Scientist: The site on this target is chemically mixed. Aromatic and greasy side chains lie close to acids, and basic groups sit nearby, so a binder needs packing and well-placed polarity at once. The target is the damage-inducible protein DinB from Actinomycetota, possibly one domain of it, and the binder is a nanobody.

Target sequence: MQALLVNKQVLFAFHGRASRDRGFPYFCPYSLLMTIGLDRLLRHMGWANQKTIAHLESLSAESLMAFATNSEWFVAEILHHIVDSADHYAFRISGKPALSLPGEPCIDDVKQISDLARIKEQAAIVDAALLECVKLDDVQLEFENYSGKMVKRWRSTILSQAIHHATEHRAQIASALEARGFVAVDLDELDLWSYEIETGR

Starting nanobody, the first parent: QVQLQESGGGLVQAGGSLRLSCAASGIIFSRYNMAWYRQTPGKQRERIAIISHSGSTDYVDSVKGRFTISRDDAKNTMYLQMNSLIPEDTAVYYCNLAQLVFDGREQFWGRGTQVTVSS

Backbone model:
């Protein structure tokens, strides 16, 4: 089954042939299909990550020690994990981590407020590198997972996972802040509605 | 294979102290966050203390100021010092090791050790 070009001049069904009918074009009119690419979603992710870090910069150092209500992790560790995992995803997709060290990704922990300036810069670099990965051909990659087992993953799957992973962990940060009495990052200010309002897309 | 062994539980009078230990083998301890959970019959496990791989700690309100979590990465051991024990602290105590990995998470649990605080 072959994907259609979304140009309105030529259209085909994804799962079969268009039926022939005198009242309709020989091809299905798929020119109205959505063409939202991973690049738009990755730009939203980077924007949301930056706003989350900026929010944390406005809070007391104690907020970094707020634990997630349903996990074994503190806000600082969750933030570190968002950025460190994104660098691992970039490494898997392109063969090199975005944060410029040869070999395996490794970034320093977030321990205090002054570390937030560093992690903010690192997040911007990694998120930009993931956005560049959209330009690569979608192929299945084979690599060892964290437990040493060989797995096969499409590049597009890894990019999609990066988006969901960051979204889930930003929600954990918000929950941890709220549970400990800090002003939580407002997830409604980080959603795609807010992004579209701010950027026009 | 990773193995966790709790020790130090038992019977103690209210107001007393106990020190729990959790020894790990088959693992590089310093990469893991470690936590103590406790469970009373009919309730879900409650995480009461946590120490991150970077040394940061936190506690639920019911044990703050009374319990202290610590780790000795060179000995692959985590501790819970429990002071000023009250009957409500009676539970099975479990150690937990966890780390976030880029494609999921990894957790290990001990078998648990009974702590009974008598009035």
């Amino acid at each position: 089954m072959q994907a259609l070009l979304v140009n309105k001049q030529v259209l085909f069904a994804f799962h079969g042939r268009a039926s022939r009918d005198r009242g309709f074009p020989y091809f299905c009119p798929y020119s109205l299909l959505m063409t939202i690419g991973l690049d738009r979603l990755l730009r939203h992710m980077g924007w949301a990550n930056q706003k989350t870090i900026a929010h944390l910069e406005s809070l007391s150092a104690e907020s970094l020690m707020a634990f997630a209500t349903n996990s074994e992790w503190f806000v600082a560790e969750i933030l570190h994990h968002i950025v460190d995992s994104a660098d691992h995803y970039a490494f898997r997709i392109s063969g090199k981590p975005a944060l410029s060290l040869p070999g395996e990704p490794c970034i320093d922990d977030v321990k205090q407020i002054s570390d937030l300036a560093r992690i903010k810069e690192q997040a911007a670099i990694v998120d930009a590198a993931l956005l560049e990965c959209v330009k690569l051909d979608d192929v299945q990659l084979e690599f060892e997972n964290y437990s040493g087992k060989m797995v096969k993953r499409w590049r597009s799957t890894i990019l999609s996972q990066a988006i969901h992973h960051a979204t889930e962990h930003r929600a954990q940060i918000a929950s941890a802040l709220e549970a400990r009495g800090f002003v939580a990052v407002d997830l409604d200010e980080l959603d795609l509605w807010s992004y579209e309002i701010e950027t026009g897309r | 294979q990773v193995q966790l062994q709790e020790s130090g539980g038992g019977l103690v009078q209210a107001g007393g102290s106990l020190r729990l230990s959790c020894a790990a083998s088959g693992i590089i301890f310093s990469r893991y966050n470690m936590a103590w959970y406790r469970q009373t019959p009919g309730k879900q496990r409650e995480r009461i203390a946590i120490i991150s791989h970077s040394g940061s700690t936190d506690y639920v309100d019911s044990v703050k100021g009374r319990f202290t979590i610590s780790r000795d990465d060179a000995k692959n051991t985590m501790y819970l010092q429990m002071n000023s024990l009250i009957p409500e602290d009676t539970a099975v105590y479990y150690c937990n090791l966890a780390q976030l990995v880029f494609d999921g998470r990894e957790q290990f649990w001990g078998r648990g050790t009974q702590v009974t605080v008598s009035s």

Colleague: Number both chains sequentially as shown, and call the best design so far the parent. Every structure and every verdict on binding here is inferred by computation; nothing has been measured. In the starting model, CDR1, CDR2, CDR3 and a few framework residues all touch the target.

Scientist: The first candidate carries three mutations: N33Y in CDR1, S54A in CDR2 and F102V in CDR3. How does it fare?

Colleague: It is a much poorer predicted binder, so the parent stays. In the parent, N33 hydrogen-bonds to target E77 and to the backbone of E72, S54 only grazes D109 and K111, and F102 packs on S85, H88 and Y89. The new model has no trustworthy placement, so there are no new contacts to compare, and the three mutations can't be separated.

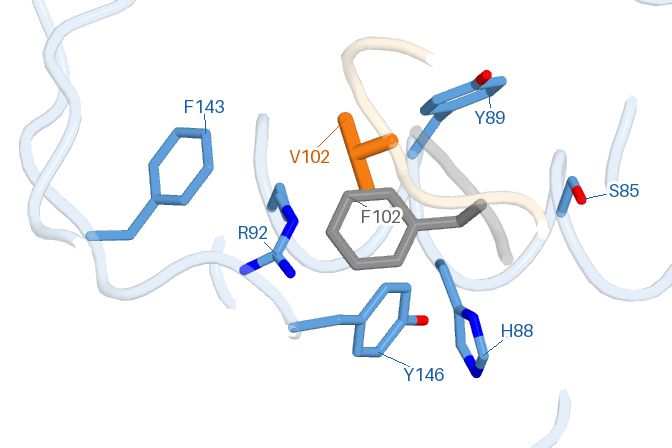
Close-up of F102V, with the old side chain in gray, the new one in orange and target residues S85, H88, Y89, R92, F143 and Y146 in blue. These views use one predicted model apiece and draw its polar contacts as dashes; a bond that most other predictions lack is treated as absent in the text.

Scientist: What does D103I do, in CDR3?

Colleague: It is predicted to impair binding, and the parent is kept. D103 packs on target Y146. Isoleucine swaps a charged side chain for a greasy one, but the model can't place the complex reliably, so the contacts don't say why it loses.

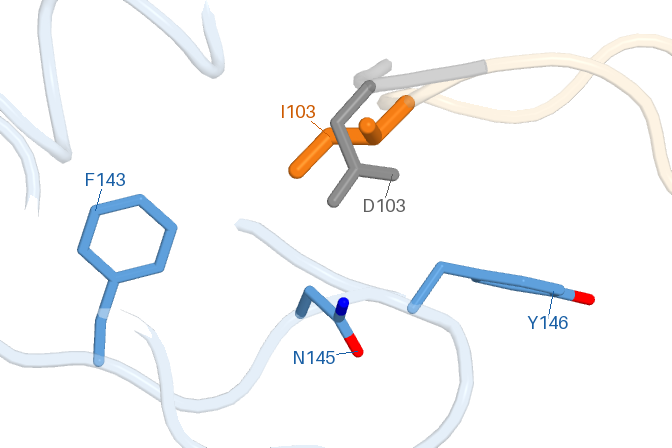
Close-up of D103I with target residues F143, N145 and Y146.

Scientist: And S54L, in CDR2?

Colleague: This one scores far above the parent and replaces it. S54 hardly meets the target, whereas L54 packs on M65, F74 and K111. The likely reason is that leucine offers a larger greasy surface to a partly greasy patch. Nearby, R31 gains a salt bridge with target D109, S52 reaches F67 and H53 reaches E77.

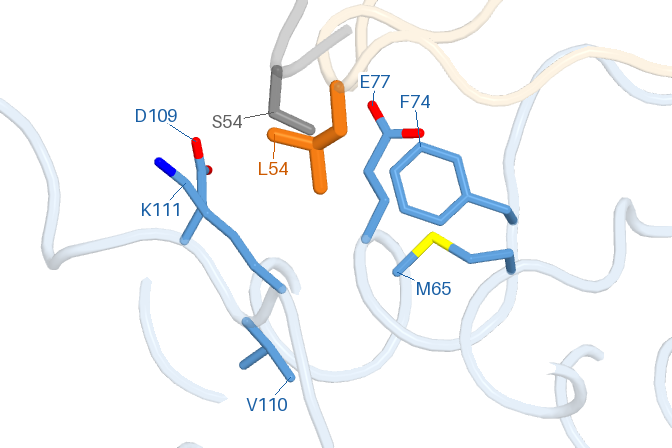
Close-up of S54L with target residues M65, F74, E77, D109, V110 and K111.

Scientist: With L54 in the parent, what about D58K, also in CDR2?

Colleague: It is predicted to destabilize the complex badly, so D58 remains. That aspartate packs on target F67 and forms a salt bridge with R180. Lysine reverses the charge, which probably sets positive against positive, although no dependable pose exists to show it.

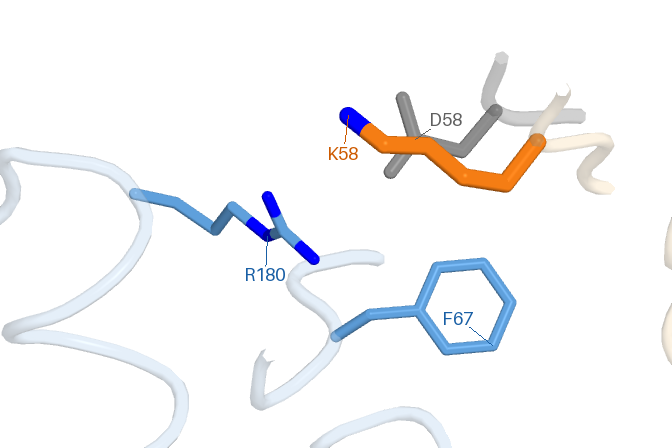
Close-up of D58K with target residues F67 and R180.

Scientist: Consider F102W, in CDR3.

Colleague: It is a better predicted binder, and W102 joins the parent. F102 packs on target H88 and Y146. W102 packs on those two plus Y89, R92, F143 and N145, and its backbone hydrogen-bonds to S85. A plausible reason is tryptophan's larger aromatic surface. A98 also gains packing on W73.

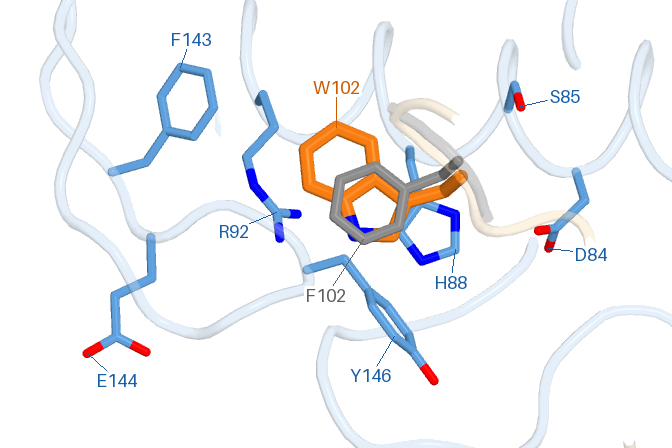
Close-up of F102W with target residues D84, S85, H88, R92, F143, E144 and Y146.

Scientist: D58R puts a different basic residue at position 58. What happens?

Colleague: It is inferior by the score, and D58 stays in the parent. R58 does pack on target F67 and R180, but the salt bridge is gone and two positive charges now sit close together. That repulsion is the probable cost.

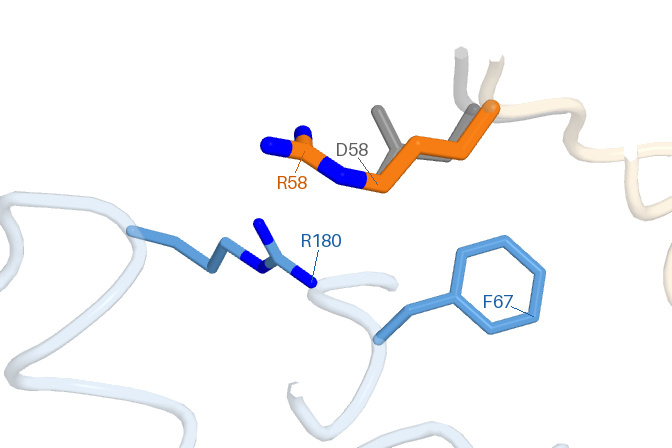
Close-up of D58R with target residues F67 and R180.

Scientist: N33G strips the side chain from that CDR1 position. Does the score change?

Colleague: Yes, it falls far below the parent's, and N33 is retained. The asparagine's hydrogen bonds to target E77 and to the backbone of E72 vanish, and G33 has no lasting contact. Losing that polar side chain probably matters, since the new contacts elsewhere, such as H53 hydrogen-bonding to D109, don't make up for it by the score.

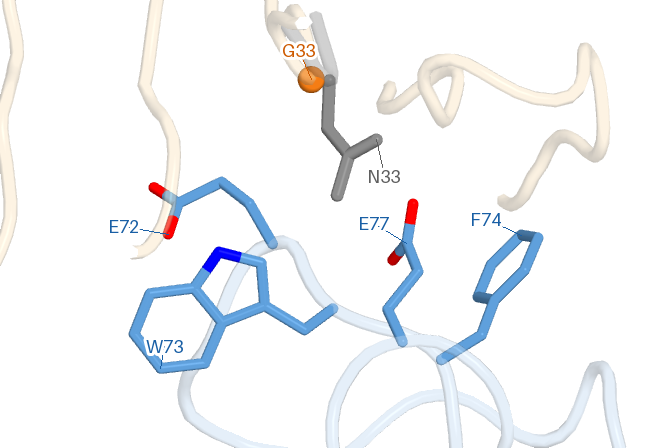
Close-up of N33G with target residues E72, W73, F74 and E77.

Scientist: The next candidate combines S52V and S56T in CDR2 with A98V in CDR3.

Colleague: Together they are predicted to impair binding severely, so none is carried forward. V52 keeps its packing on target F74 but loses F67. T56 only skims M65 and F67, where S56 packs on M65. V98 keeps E72 but loses W73. R105 gains a salt bridge with E72, yet the overall loss of packing may outweigh it. Which mutation does the harm is not resolved.

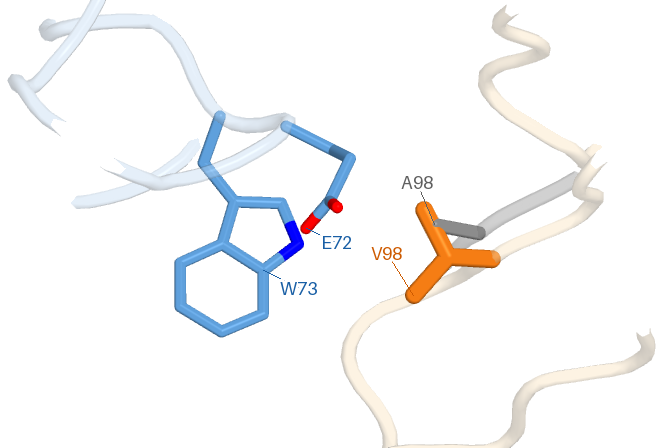
Close-up of A98V with target residues E72 and W73.

Scientist: Another trio: S56N in CDR2, with Q99R and E106L in CDR3.

Colleague: This candidate scores above the parent, and all three mutations are kept. N56 packs on target M65, F67 and F74 and hydrogen-bonds to the backbone of M65, while S56 only packs on M65. R99 keeps the hydrogen bond to Y146 that Q99 has. L106 packs on Y146, which E106 scarcely meets. The added contacts may explain the gain, but the credit can't be divided.

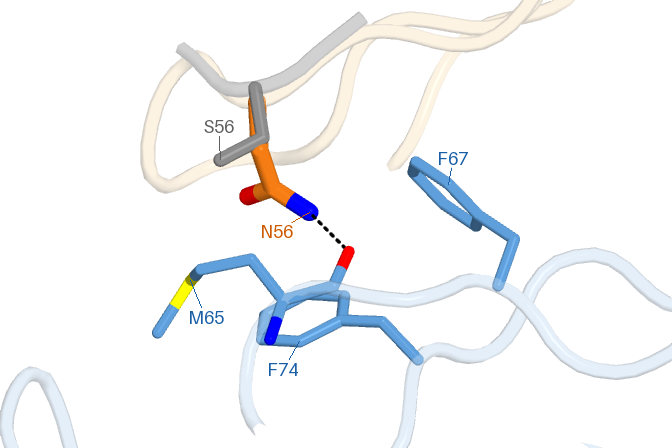
Close-up of S56N with target residues M65, F67 and F74.

Scientist: What if position 52 in CDR2 becomes arginine, S52R?

Colleague: It is a far poorer predicted binder, and the parent is unchanged. On paper R52 looks busier: it keeps S52's packing on target F67 and F74, adds E72, and hydrogen-bonds to the backbones of S71 and E72. But Y37 loses its hydrogen bond to E72, and R47 shifts from the backbone of S71 to that of N70. Perhaps the long side chain disturbs its neighbours.

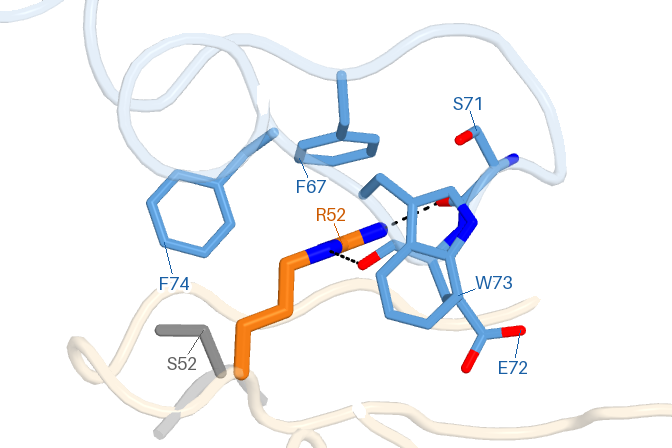
Close-up of S52R with target residues F67, S71, E72, W73 and F74.

Scientist: And S52V, this time alone?

Colleague: It is predicted to destabilize the complex, so S52 stays. V52 still packs on target F67 and F74, just as serine does. The visible change is next door: N56 loses its hydrogen bond to the backbone of M65 and its packing on F67 and F74. That loss may account for the result.

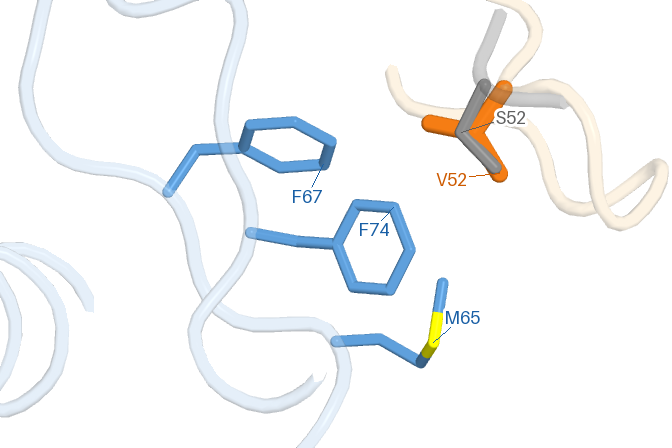
Close-up of S52V with target residues M65, F67 and F74.

Scientist: W102P removes the aromatic ring at that CDR3 position. Where does it land?

Colleague: Level with the parent, which therefore keeps W102. P102 packs on target S85, H88 and Y146, losing Y89, R92, F143 and N145, and its backbone hydrogen bond moves from S85 to Y89. Elsewhere H53 hydrogen-bonds to D109, while R99 and R105 form salt bridges with E104 and E72. These gains may offset the lost aromatic packing.

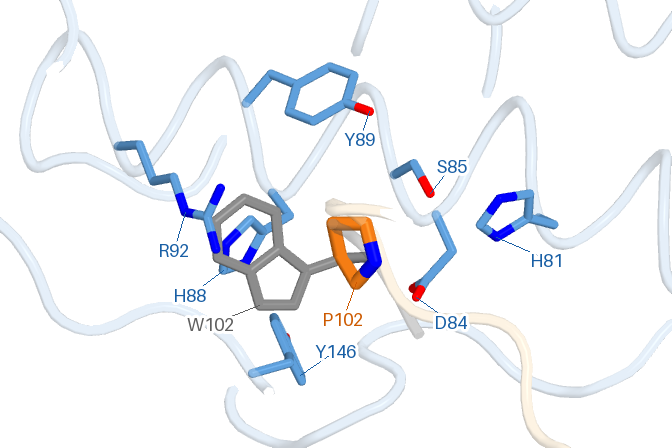
Close-up of W102P with target residues H81, D84, S85, H88, Y89, R92 and Y146.

Scientist: Try more bulk in CDR2, with L54W.

Colleague: It scores below the parent, and L54 remains. W54 keeps the leucine's packing on target F74, D109 and K111 and adds A76 and V110, while N56 loses F74. More contact does not bring a better score here, and the contacts don't clearly explain why.

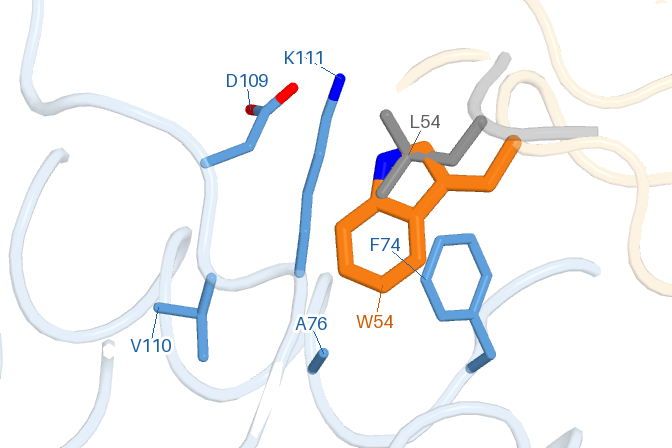
Close-up of L54W with target residues F74, A76, D109, V110 and K111.

Scientist: Now three together: H53L in CDR2, with A98D and R99Y in CDR3.

Colleague: The set is much inferior by the score, and the parent holds. H53 packs on target F74 and E77, but L53 finds no lasting partner. Y99 likewise loses R99's hydrogen bond to Y146. D98 still packs on E72 and W73, but now places a negative charge near E72's. That repulsion may contribute, though no single mutation can be blamed.

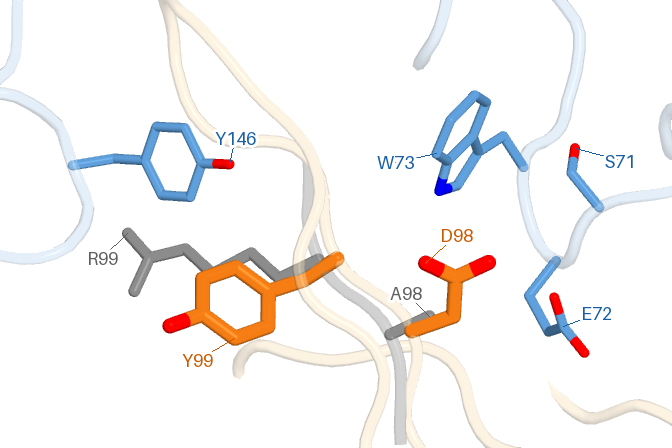
Close-up of A98D and R99Y with target residues S71, E72, W73 and Y146.

Scientist: What about N33D in CDR1 with A98T and L106F in CDR3?

Colleague: That combination is predicted to impair binding strongly, so it is dropped. D33 gives up the hydrogen bonds of N33 and sits near target E77, acid beside acid, a likely penalty. T98 hydrogen-bonds to W73 but loses A98's packing on E72 and W73. F106 keeps Y146 and adds S147. The shares of the three are unknown.

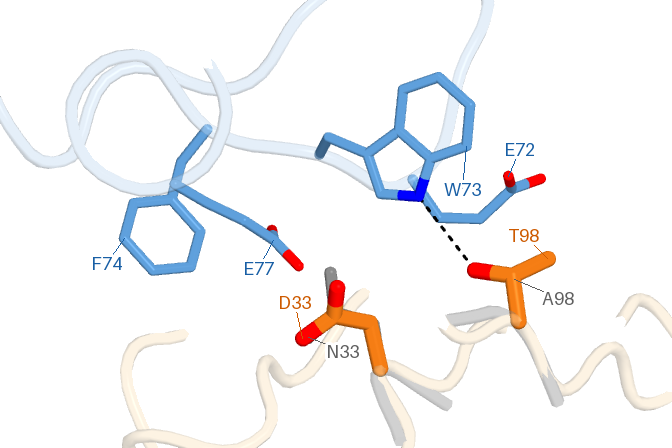
Close-up of N33D and A98T with target residues E72, W73, F74 and E77.

Scientist: Q107R, near the end of CDR3?

Colleague: No real change in predicted binding, so the parent keeps Q107. The glutamine hydrogen-bonds to target E72; R107 packs on E72 and forms a salt bridge with it. Both side chains can satisfy that acid, which may be why they tie.

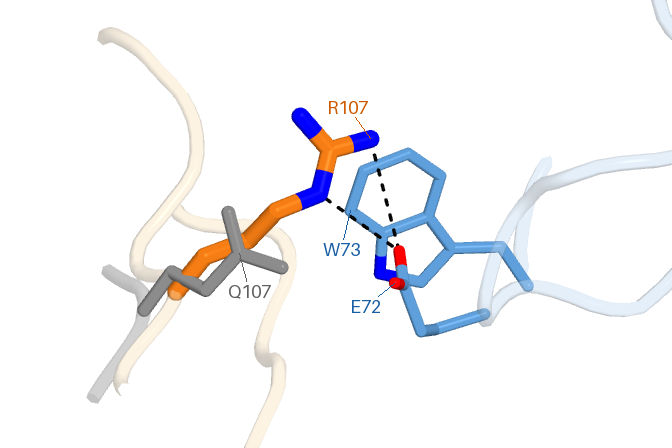
Close-up of Q107R with target residues E72 and W73.

Scientist: Next, L54V in CDR2 with R99L and D103E in CDR3.

Colleague: It is a far poorer predicted binder, and the parent stands. V54 keeps the leucine's packing on target F74, D109 and K111. L99 merely grazes W73 and loses the hydrogen bond to Y146. E103 still packs on N145 and Y146 but loses D103's hydrogen bond to the backbone of Y146. Those lost polar contacts may matter, but the mutations aren't separated.

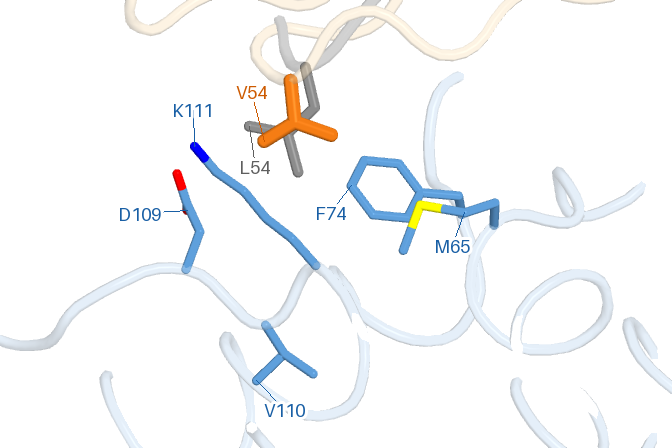
Close-up of L54V with target residues M65, F74, D109, V110 and K111.

Scientist: And V101T, in CDR3?

Colleague: It scores on a par with the parent, so V101 is retained. Both side chains pack on target Y146, and their similar size probably lets threonine stand in.

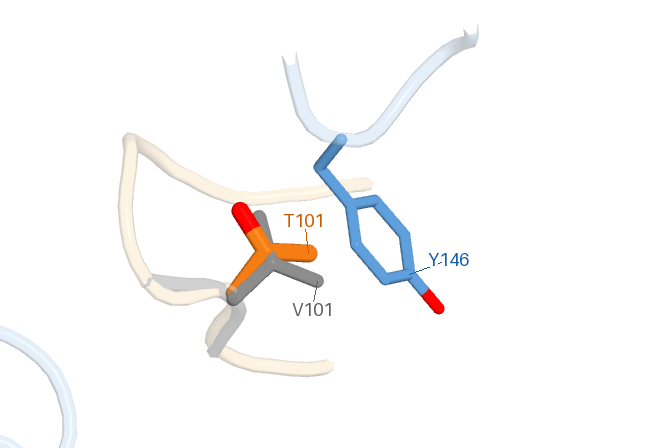
Close-up of V101T with target residue Y146.

Scientist: Which design is best overall, then?

Colleague: The parent that carries S54L, S56N, Q99R, F102W and E106L. It scores far above the starting nanobody, and its modelled interface is confident.

Best design: QVQLQESGGGLVQAGGSLRLSCAASGIIFSRYNMAWYRQTPGKQRERIAIISHLGNTDYVDSVKGRFTISRDDAKNTMYLQMNSLIPEDTAVYYCNLARLVWDGRLQFWGRGTQVTVSS

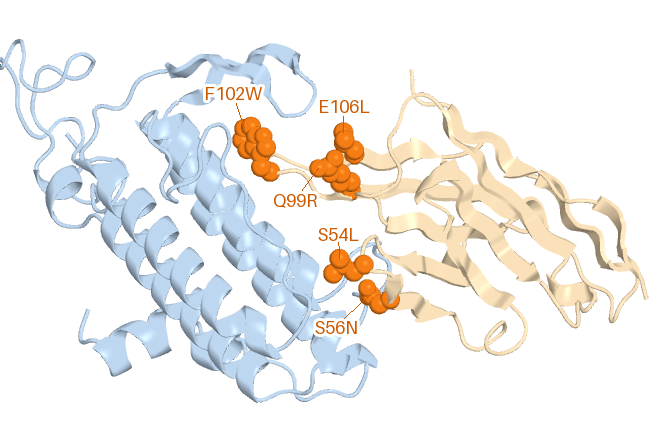
The whole final complex, with the target in pale blue, the binder in pale orange and the side chains that differ from the start as orange spheres.

Scientist: So what does this target want from a binder?

Colleague: The predictions favor a greasy, mid-sized side chain at 54, against F74 and K111: leucine far outscores serine, and tryptophan is poorer. They favor an acid at 58 to pair with R180; both lysine and arginine lose there. At 33, asparagine serves E77 and the backbone of E72. Glycine costs a lot, while tyrosine and aspartate appear only in poor combinations.

Small, polar serine suits 52 better than valine or arginine. At 102, tryptophan outscores phenylalanine, but proline ties with it, so an aromatic ring helps without being essential. Aspartate at 103 beats isoleucine; glutamate there is untested alone.

Some lessons stay shared. N56, R99 and L106 arrive together, so their separate worth is unknown. Changes at 98 and H53L occur only in losing mixtures, which makes keeping A98 and H53 the cautious choice. Positions 101 and 107 tolerate the one swap tried at each.

What to avoid is positive charge beside R180 and, more tentatively, negative charge beside E72 or E77. Nor should contacts simply be counted: S52R and L54W both touch more of the target, and both score worse.